Biochemist: Which surface does this 70-residue minibinder cover? Its target is a restriction endonuclease S subunit from Bacteroidales.

Target: MSAISKQAFAQKPNGWNRLDTLFSKGKAGGTPTSTNKEYYNGEIPFLSINDITKQGKYVRYTENHLSRSGLENSSAWVVPEYSLIISMYASVGLVTINEVPITTSQAMFAMQLRDKDLLDYLYYYLSYFKYRHIHKYLETGTQSNINADIVRGIMIPTYGHSRNMKIASTLQGIDAKMVV

Starting binder: QLSPEEKLEKFAEKVAMYLLEKYGDDPEKAGDVFIKIIKAYAKAQGIKLTKKALKSLAFDTKEAIFKRLA

Folding the sequences together gives this model.
Amino acid sequence: MSAISKQAFAQKPNGWNRLDTLFSKGKAGGTPTSTNKEYYNGEIPFLSINDITKQGKYVRYTENHLSRSGLENSSAWVVPEYSLIISMYASVGLVTINEVPITTSQAMFAMQLRDKDLLDYLYYYLSYFKYRHIHKYLETGTQSNINADIVRGIMIPTYGHSRNMKIASTLQGIDAKMVV
Amino acid sequence: QLSPEEKLEKFAEKVAMYLLEKYGDDPEKAGDVFIKIIKAYAKAQGIKLTKKALKSLAFDTKEAIFKRLA
Repeated sequence: MSAISKQAFAQKPNGWNRLDTLFSKGKAGGTPTSTNKEYYNGEIPFLSINDITKQGKYVRYTENHLSRSGLENSSAWVVPEYSLIISMYASVGLVTINEVPITTSQAMFAMQLRDKDLLDYLYYYLSYFKYRHIHKYLETGTQSNINADIVRGIMIPTYGHSRNMKIASTLQGIDAKMVV
Repeated sequence: QLSPEEKLEKFAEKVAMYLLEKYGDDPEKAGDVFIKIIKAYAKAQGIKLTKKALKSLAFDTKEAIFKRLA
């Protein structure tokens, strides 16, 4: 048991990377004109906060859907599967991973990672960052919303590929049991 | 002096760090061992593990892991 404290607690991050160095494409989504029913009568998934709340870490379906016309007549774009999505406005710092191609509103920032093996690690780190960073700012009177520039500049500690994956795996296992 | 709840939080951190080193490649085993040990410790300390208490413990454990690693 003494080996636990020697190995685990002596570790420091090998370095820090801006989040925008870890994705190849990242941008906010778009909301087609909400009063135009023709924009919302198709089959293209349109992500809401409620979809994330119901499904959690991985989202596989949405209650709302865009038509092709809705997609083409807005700033919405189709986020490829296994992208990282963070909410900037409606539930600041809420994070999810899409398991199907999806669109989002402008309140969410979606990122296509250069290395998809980091999806779980970044999900857990950004979930931790939400509580540490945003709640601290709320306590000091700082603005609660985040924007794309803040997201791009989030500093991510790295411990090497294997260790990042082990951290994510362990947190996943703990989370699965603590919800019961 | 630490409260029983604070002792549980520090114990959970130690267990999680051990599981990281031992079962970092096996999330199901890590989770099974974690919850078994935590339930046994809480029972021995007279701590009731409500859904709210478990949620709080999970958040504190993840926060402590990242604080320790940072």

Structural biologist: Its three helices cover a largely helical face, including an aromatic patch around target Y128 and a stretch from R163 to M178 that mixes hydrophobic and charged side chains. The structures and outcomes here are all computed predictions, with no binding measurements behind them.

Biochemist: In the first round, is it correct that binder variant K51→P + K62→I outperforms the start?

Structural biologist: No, predicted binding is on par, so the start remains our working design. Binder I62 keeps the contact with target L171 but loses the salt bridge to D175, while P51 settles against target V180. A gain and a loss may cancel.

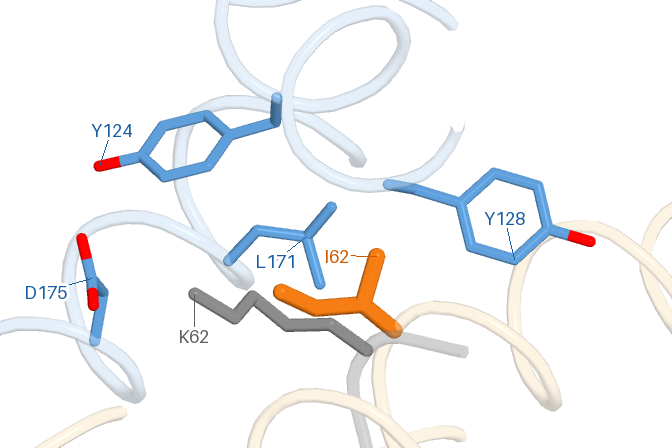
K62→I near target Y124, Y128, L171 and D175, with the old side chain gray, the new one orange and target residues blue. Each close-up shows one of several predicted models, with close polar atoms joined by dashes; the description keeps to bonds found in a majority of the models.

Biochemist: A colleague thinks E21→P + F59→L binds more poorly. Do you agree?

Structural biologist: Yes, it is predicted to. Binder E21 touches target A8 and pairs with R163, and F59 rests on target Y131, but the variant cannot be placed reliably. Proline may disrupt the binder's first helix, though either substitution could be responsible.

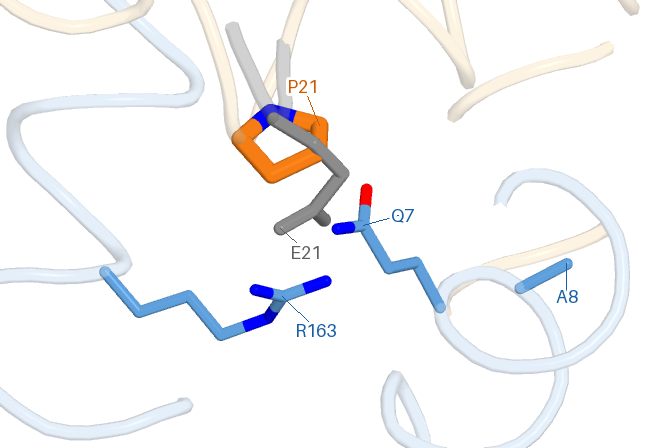
E21→P beside target Q7, A8 and R163.

Biochemist: Is D32→E + F34→L neutral for binding?

Structural biologist: No, it is modelled as beneficial and becomes the working design. In the second helix, E32 lies against target K177 without the former salt bridge, and L34 keeps target M178 but leaves I174. The binder shifts: D25 pairs with target K166, P27 reaches target T170 and G173, and binder L20 loses its contacts. The new seating may explain the gain.

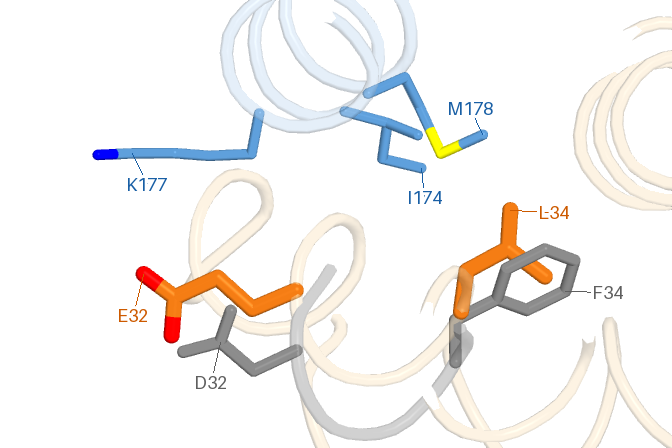
D32→E + F34→L near target I174, K177 and M178, with the old binder laid onto the new pose.

Biochemist: I'm considering ordering I35→S. Does it bind better or worse?

Structural biologist: Better, by prediction, and we carry it forward. This second-helix position trades contact with target M178 for contact with V179 and a hydrogen bond to its backbone. A small polar side chain probably suits the exposed backbone of that loop.

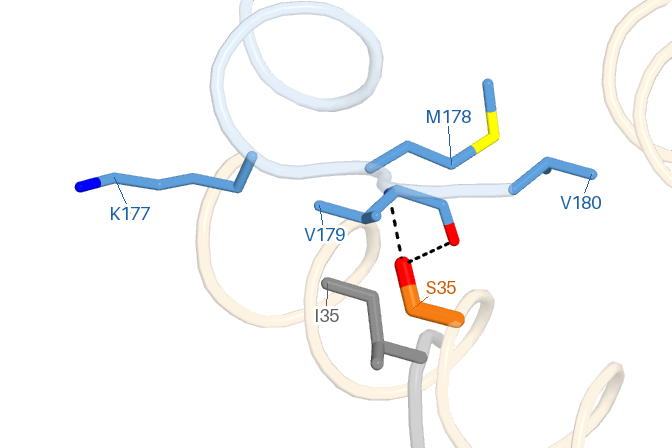
I35→S beside target K177, M178, V179 and V180.

Biochemist: Can you tell me whether E28→Q + A30→V damages the interface?

Structural biologist: Yes, binding is expected to suffer badly. Binder Q28 still meets target G173 and K177, and V30 still meets target I174. Elsewhere, binder K62 loses target I174, and F66 loses target F9. Removing a charge near K177 or crowding the second helix could be the cause.

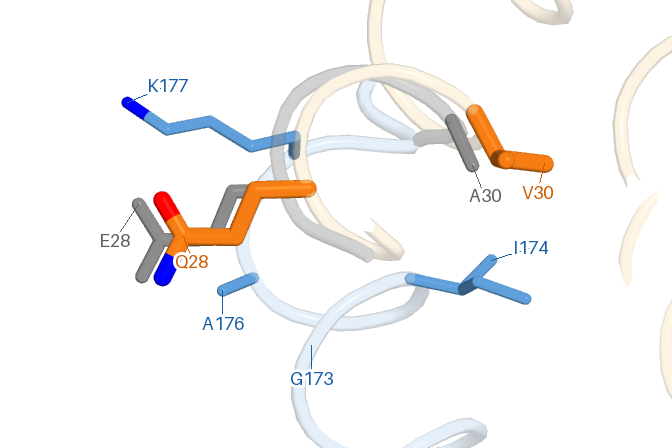
E28→Q + A30→V near target G173, I174 and K177.

Biochemist: Briefly, L8→I + E63→V and binding?

Structural biologist: A predicted improvement, and both are kept. Binder position 8 has no stable target contact either way. In the third helix, V63 gives up a hydrogen bond to target Q7 and a salt bridge to R132, keeps Y128 and adds F129. Binder F66 and K67 also gain target F129, while E32 eases off target K177. The aromatic patch may prefer a nonpolar neighbor, although valine's contribution isn't isolated.

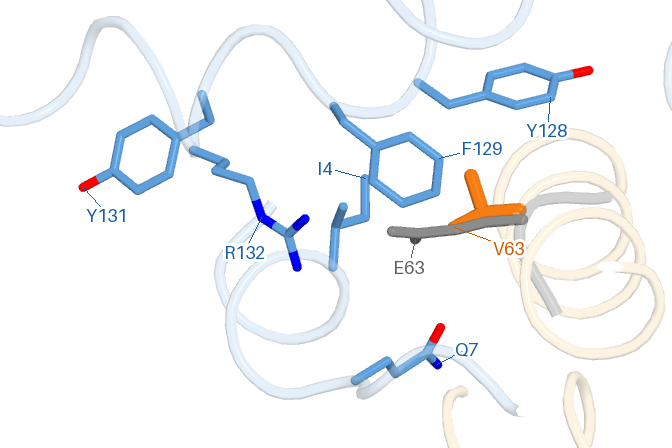
E63→V among target Q7, Y128, F129 and R132.

Biochemist: Is it fair to say G31→W + A58→L outperforms the working design?

Structural biologist: No, its computed binding falls far short, and its placement is uncertain. Binder G31 grazes target I174, K177 and M178, and A58 sits against that same methionine. Larger side chains probably lack room there.

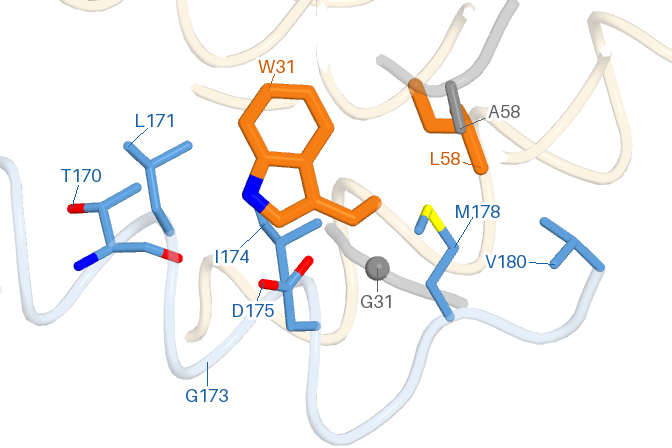
G31→W + A58→L laid onto the earlier design's pose, near target I174, D175 and M178.

Biochemist: My colleague suspects E32→D weakens binding. Your opinion?

Structural biologist: No, predicted binding is comparable, and E32 stays. Either acid only brushes target K177. That hints that F34→L mattered more in the earlier pair, though the binder has since changed.

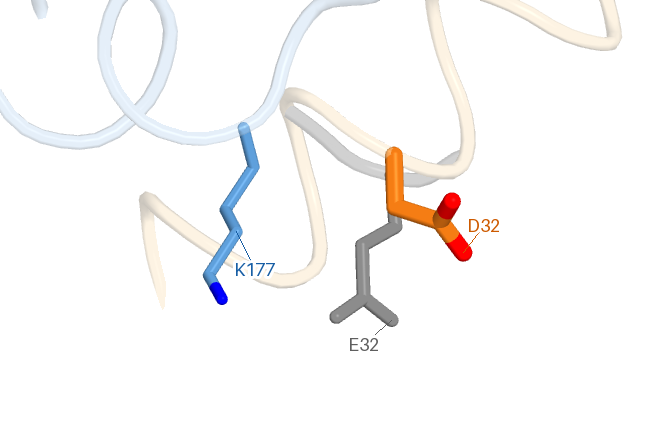
E32→D beside target K177.

Biochemist: Is L34→W + R68→Y a neutral change?

Structural biologist: No, it is modelled as strongly detrimental. Binder W34 retains target M178, and position 68 goes from skimming target A10 to resting on F9. But the binder moves, and despite some new contacts, A58 loses target M178 and F59 loses target Y128. Tryptophan's bulk may force the move.

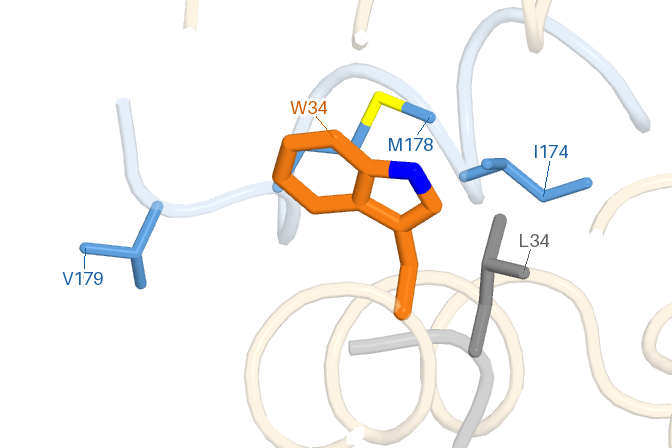
L34→W near target I174, M178 and V179.

Biochemist: If I order F66→I, should I expect better or worse binding?

Structural biologist: Expect it to be far worse. Binder F66, in the third helix, nestles among target F9, Y121, Y124, Y125, Y128, F129, I167 and L171. Isoleucine keeps only L171, and binder K62 loses contacts too. The broad ring apparently fills an aromatic pocket that a shorter, branched side chain cannot.

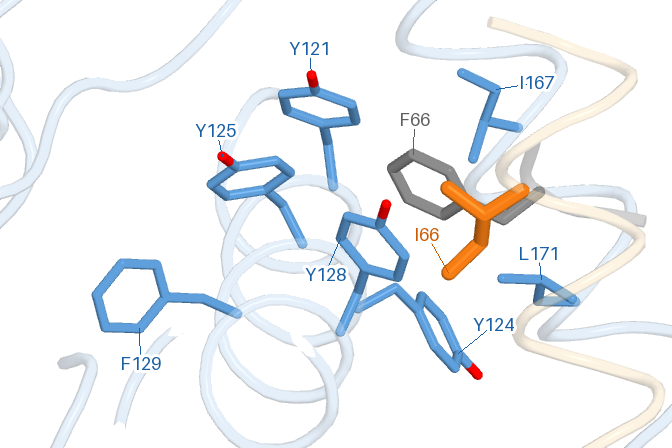
F66→I among target Y121, Y124, Y125, Y128, F129, I167 and L171.

Biochemist: Does L69→Y harm the interface?

Structural biologist: Yes, predicted binding suffers greatly. Both side chains meet target I167 and T170 from the end of the third helix, so the contacts don't explain the drop.

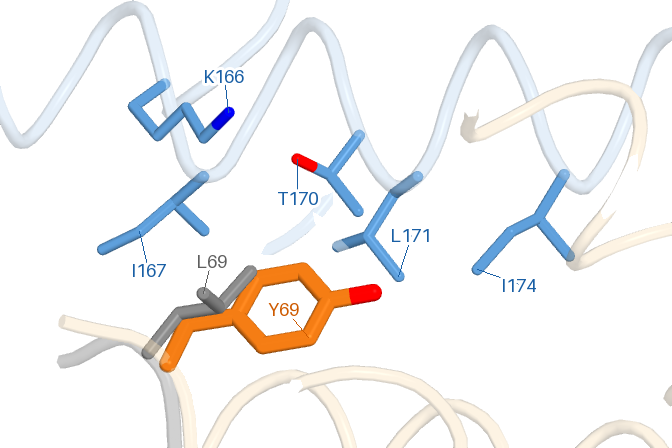
L69→Y near target I167, T170 and L171.

Biochemist: In short, what does E9→K + A70→Y do to binding?

Structural biologist: It sharply impairs it in the prediction. Binder position 9 loses a faint contact with target K6. At the binder's tip, A70 touches target F9 and Y159; tyrosine keeps Y159, swaps F9 for P157 and hydrogen-bonds to the R163 backbone. Binder F66 also loses target F9, and K67 loses its backbone hydrogen bond with target A10.

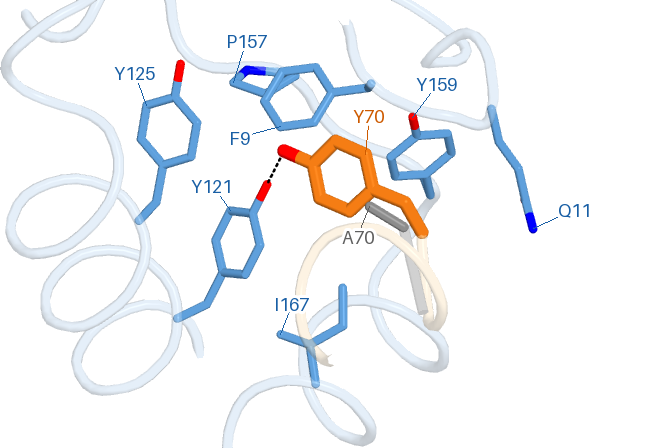
A70→Y near target F9, P157 and Y159.

Biochemist: Would it be correct that E9→K + A70→I beats the working design?

Structural biologist: No, it is computed to do far worse. Binder K9 again lacks a stable partner, while I70 makes a backbone hydrogen bond to target Y159 but leaves F9. The binder shifts, losing contacts that include G24's hydrogen bond to target K166. The tip may need to stay small, but both rounds share E9→K, which could also be responsible.

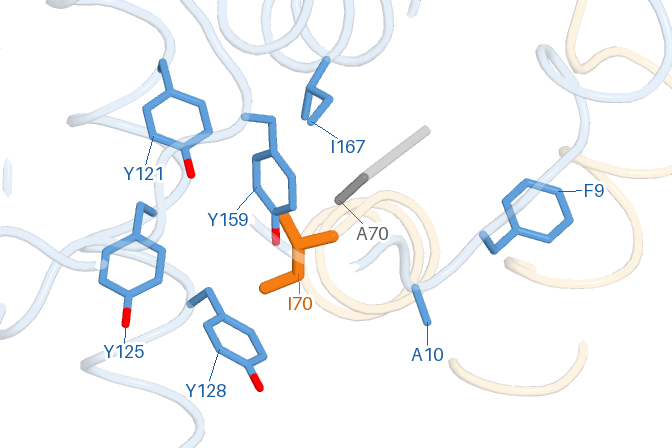
A70→I near target F9, A10 and Y159.

Biochemist: Is my colleague right that E13→N binds more poorly?

Structural biologist: No, modelled binding is similar, and we keep E13. This first-helix residue only grazes target Q7, so asparagine probably forfeits little by losing that touch.

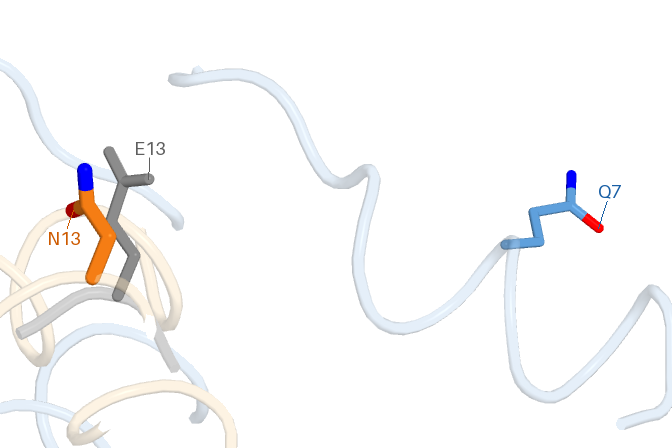
E13→N beside target Q7.

Biochemist: Would G24→K + K67→I be neutral?

Structural biologist: No, predicted binding falls steeply. Binder K24 loses the loop's backbone hydrogen bond to target K166. I67 keeps its backbone bond with target A10 but exchanges Q7, F9 and F129 for Y128. The binder repositions, and S35 lets go of target V179. Glycine may permit a loop shape that lysine resists, but the two effects can't be separated.

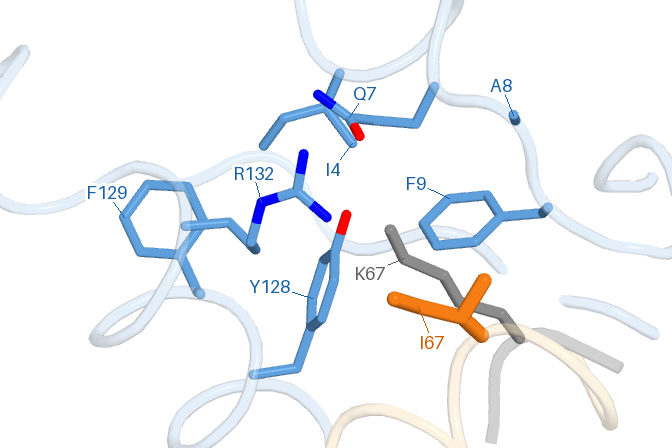
K67→I among target Q7, F9, Y128 and F129.

Biochemist: Before I order P27→I + E28→L, does it bind better or worse?

Structural biologist: Much worse, as modelled. Binder I27 keeps target T170 but trades G173 for I174, while L28 retains target G173 and K177. Binder G24, A30 and S35 lose contacts with target K166, I174 and V179, respectively. Proline may set the start of the second helix. Both variants lacking E28 fare badly, so its charge may also matter.

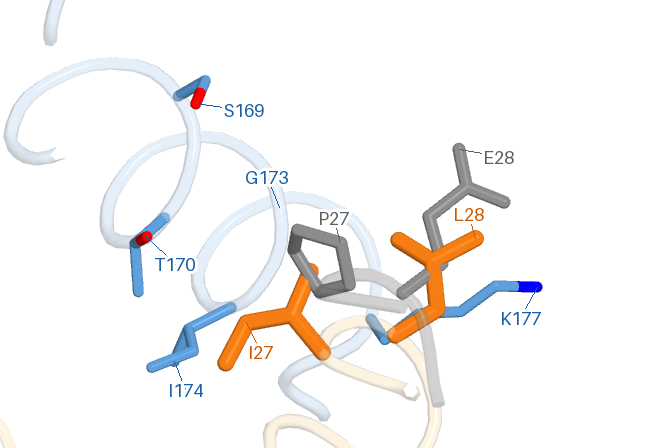
P27→I + E28→L near target T170, G173, I174 and K177.

Biochemist: Which design is best overall?

Structural biologist: The one carrying L8→I + D32→E + F34→L + I35→S + E63→V. It is predicted to bind far better than the start, with a confidently modelled interface.

Final binder: QLSPEEKIEKFAEKVAMYLLEKYGDDPEKAGEVLSKIIKAYAKAQGIKLTKKALKSLAFDTKVAIFKRLA

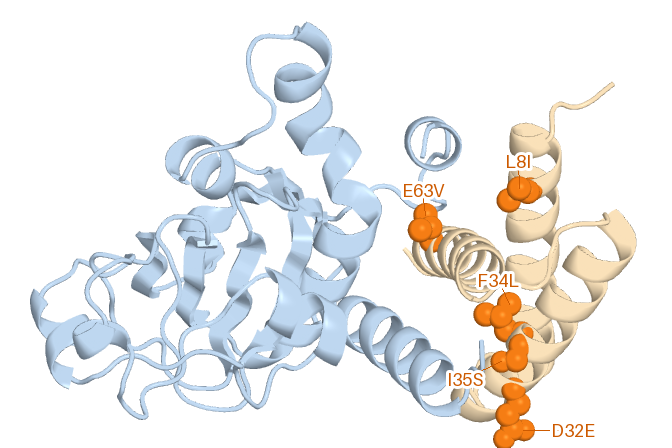
The final complex, with the target pale blue, the binder pale orange and side chains that differ from the start as orange spheres.

Biochemist: What does this target want from a binder?

Structural biologist: The predictions favor binder F66 in the aromatic pocket, leucine at 69 against target I167 and T170, and a small hydrogen-bonding residue at 35 beside target V179. Single substitutions support each choice.

Paired substitutions suggest, less firmly, moderate nonpolar side chains at binder 34, against target M178, and 63, against target Y128 and F129. They also favor retaining binder G24, P27, E28 and K67. Binder D25 and K62 supply salt bridges, though the latter appears dispensable, and positions 13 and 32 tolerate modest changes.

The predictions argue against shrinking F66 or putting tyrosine at 69. More tentatively, they disfavor proline within the first helix and added bulk at binder 30, 31, 34, 58 or 70.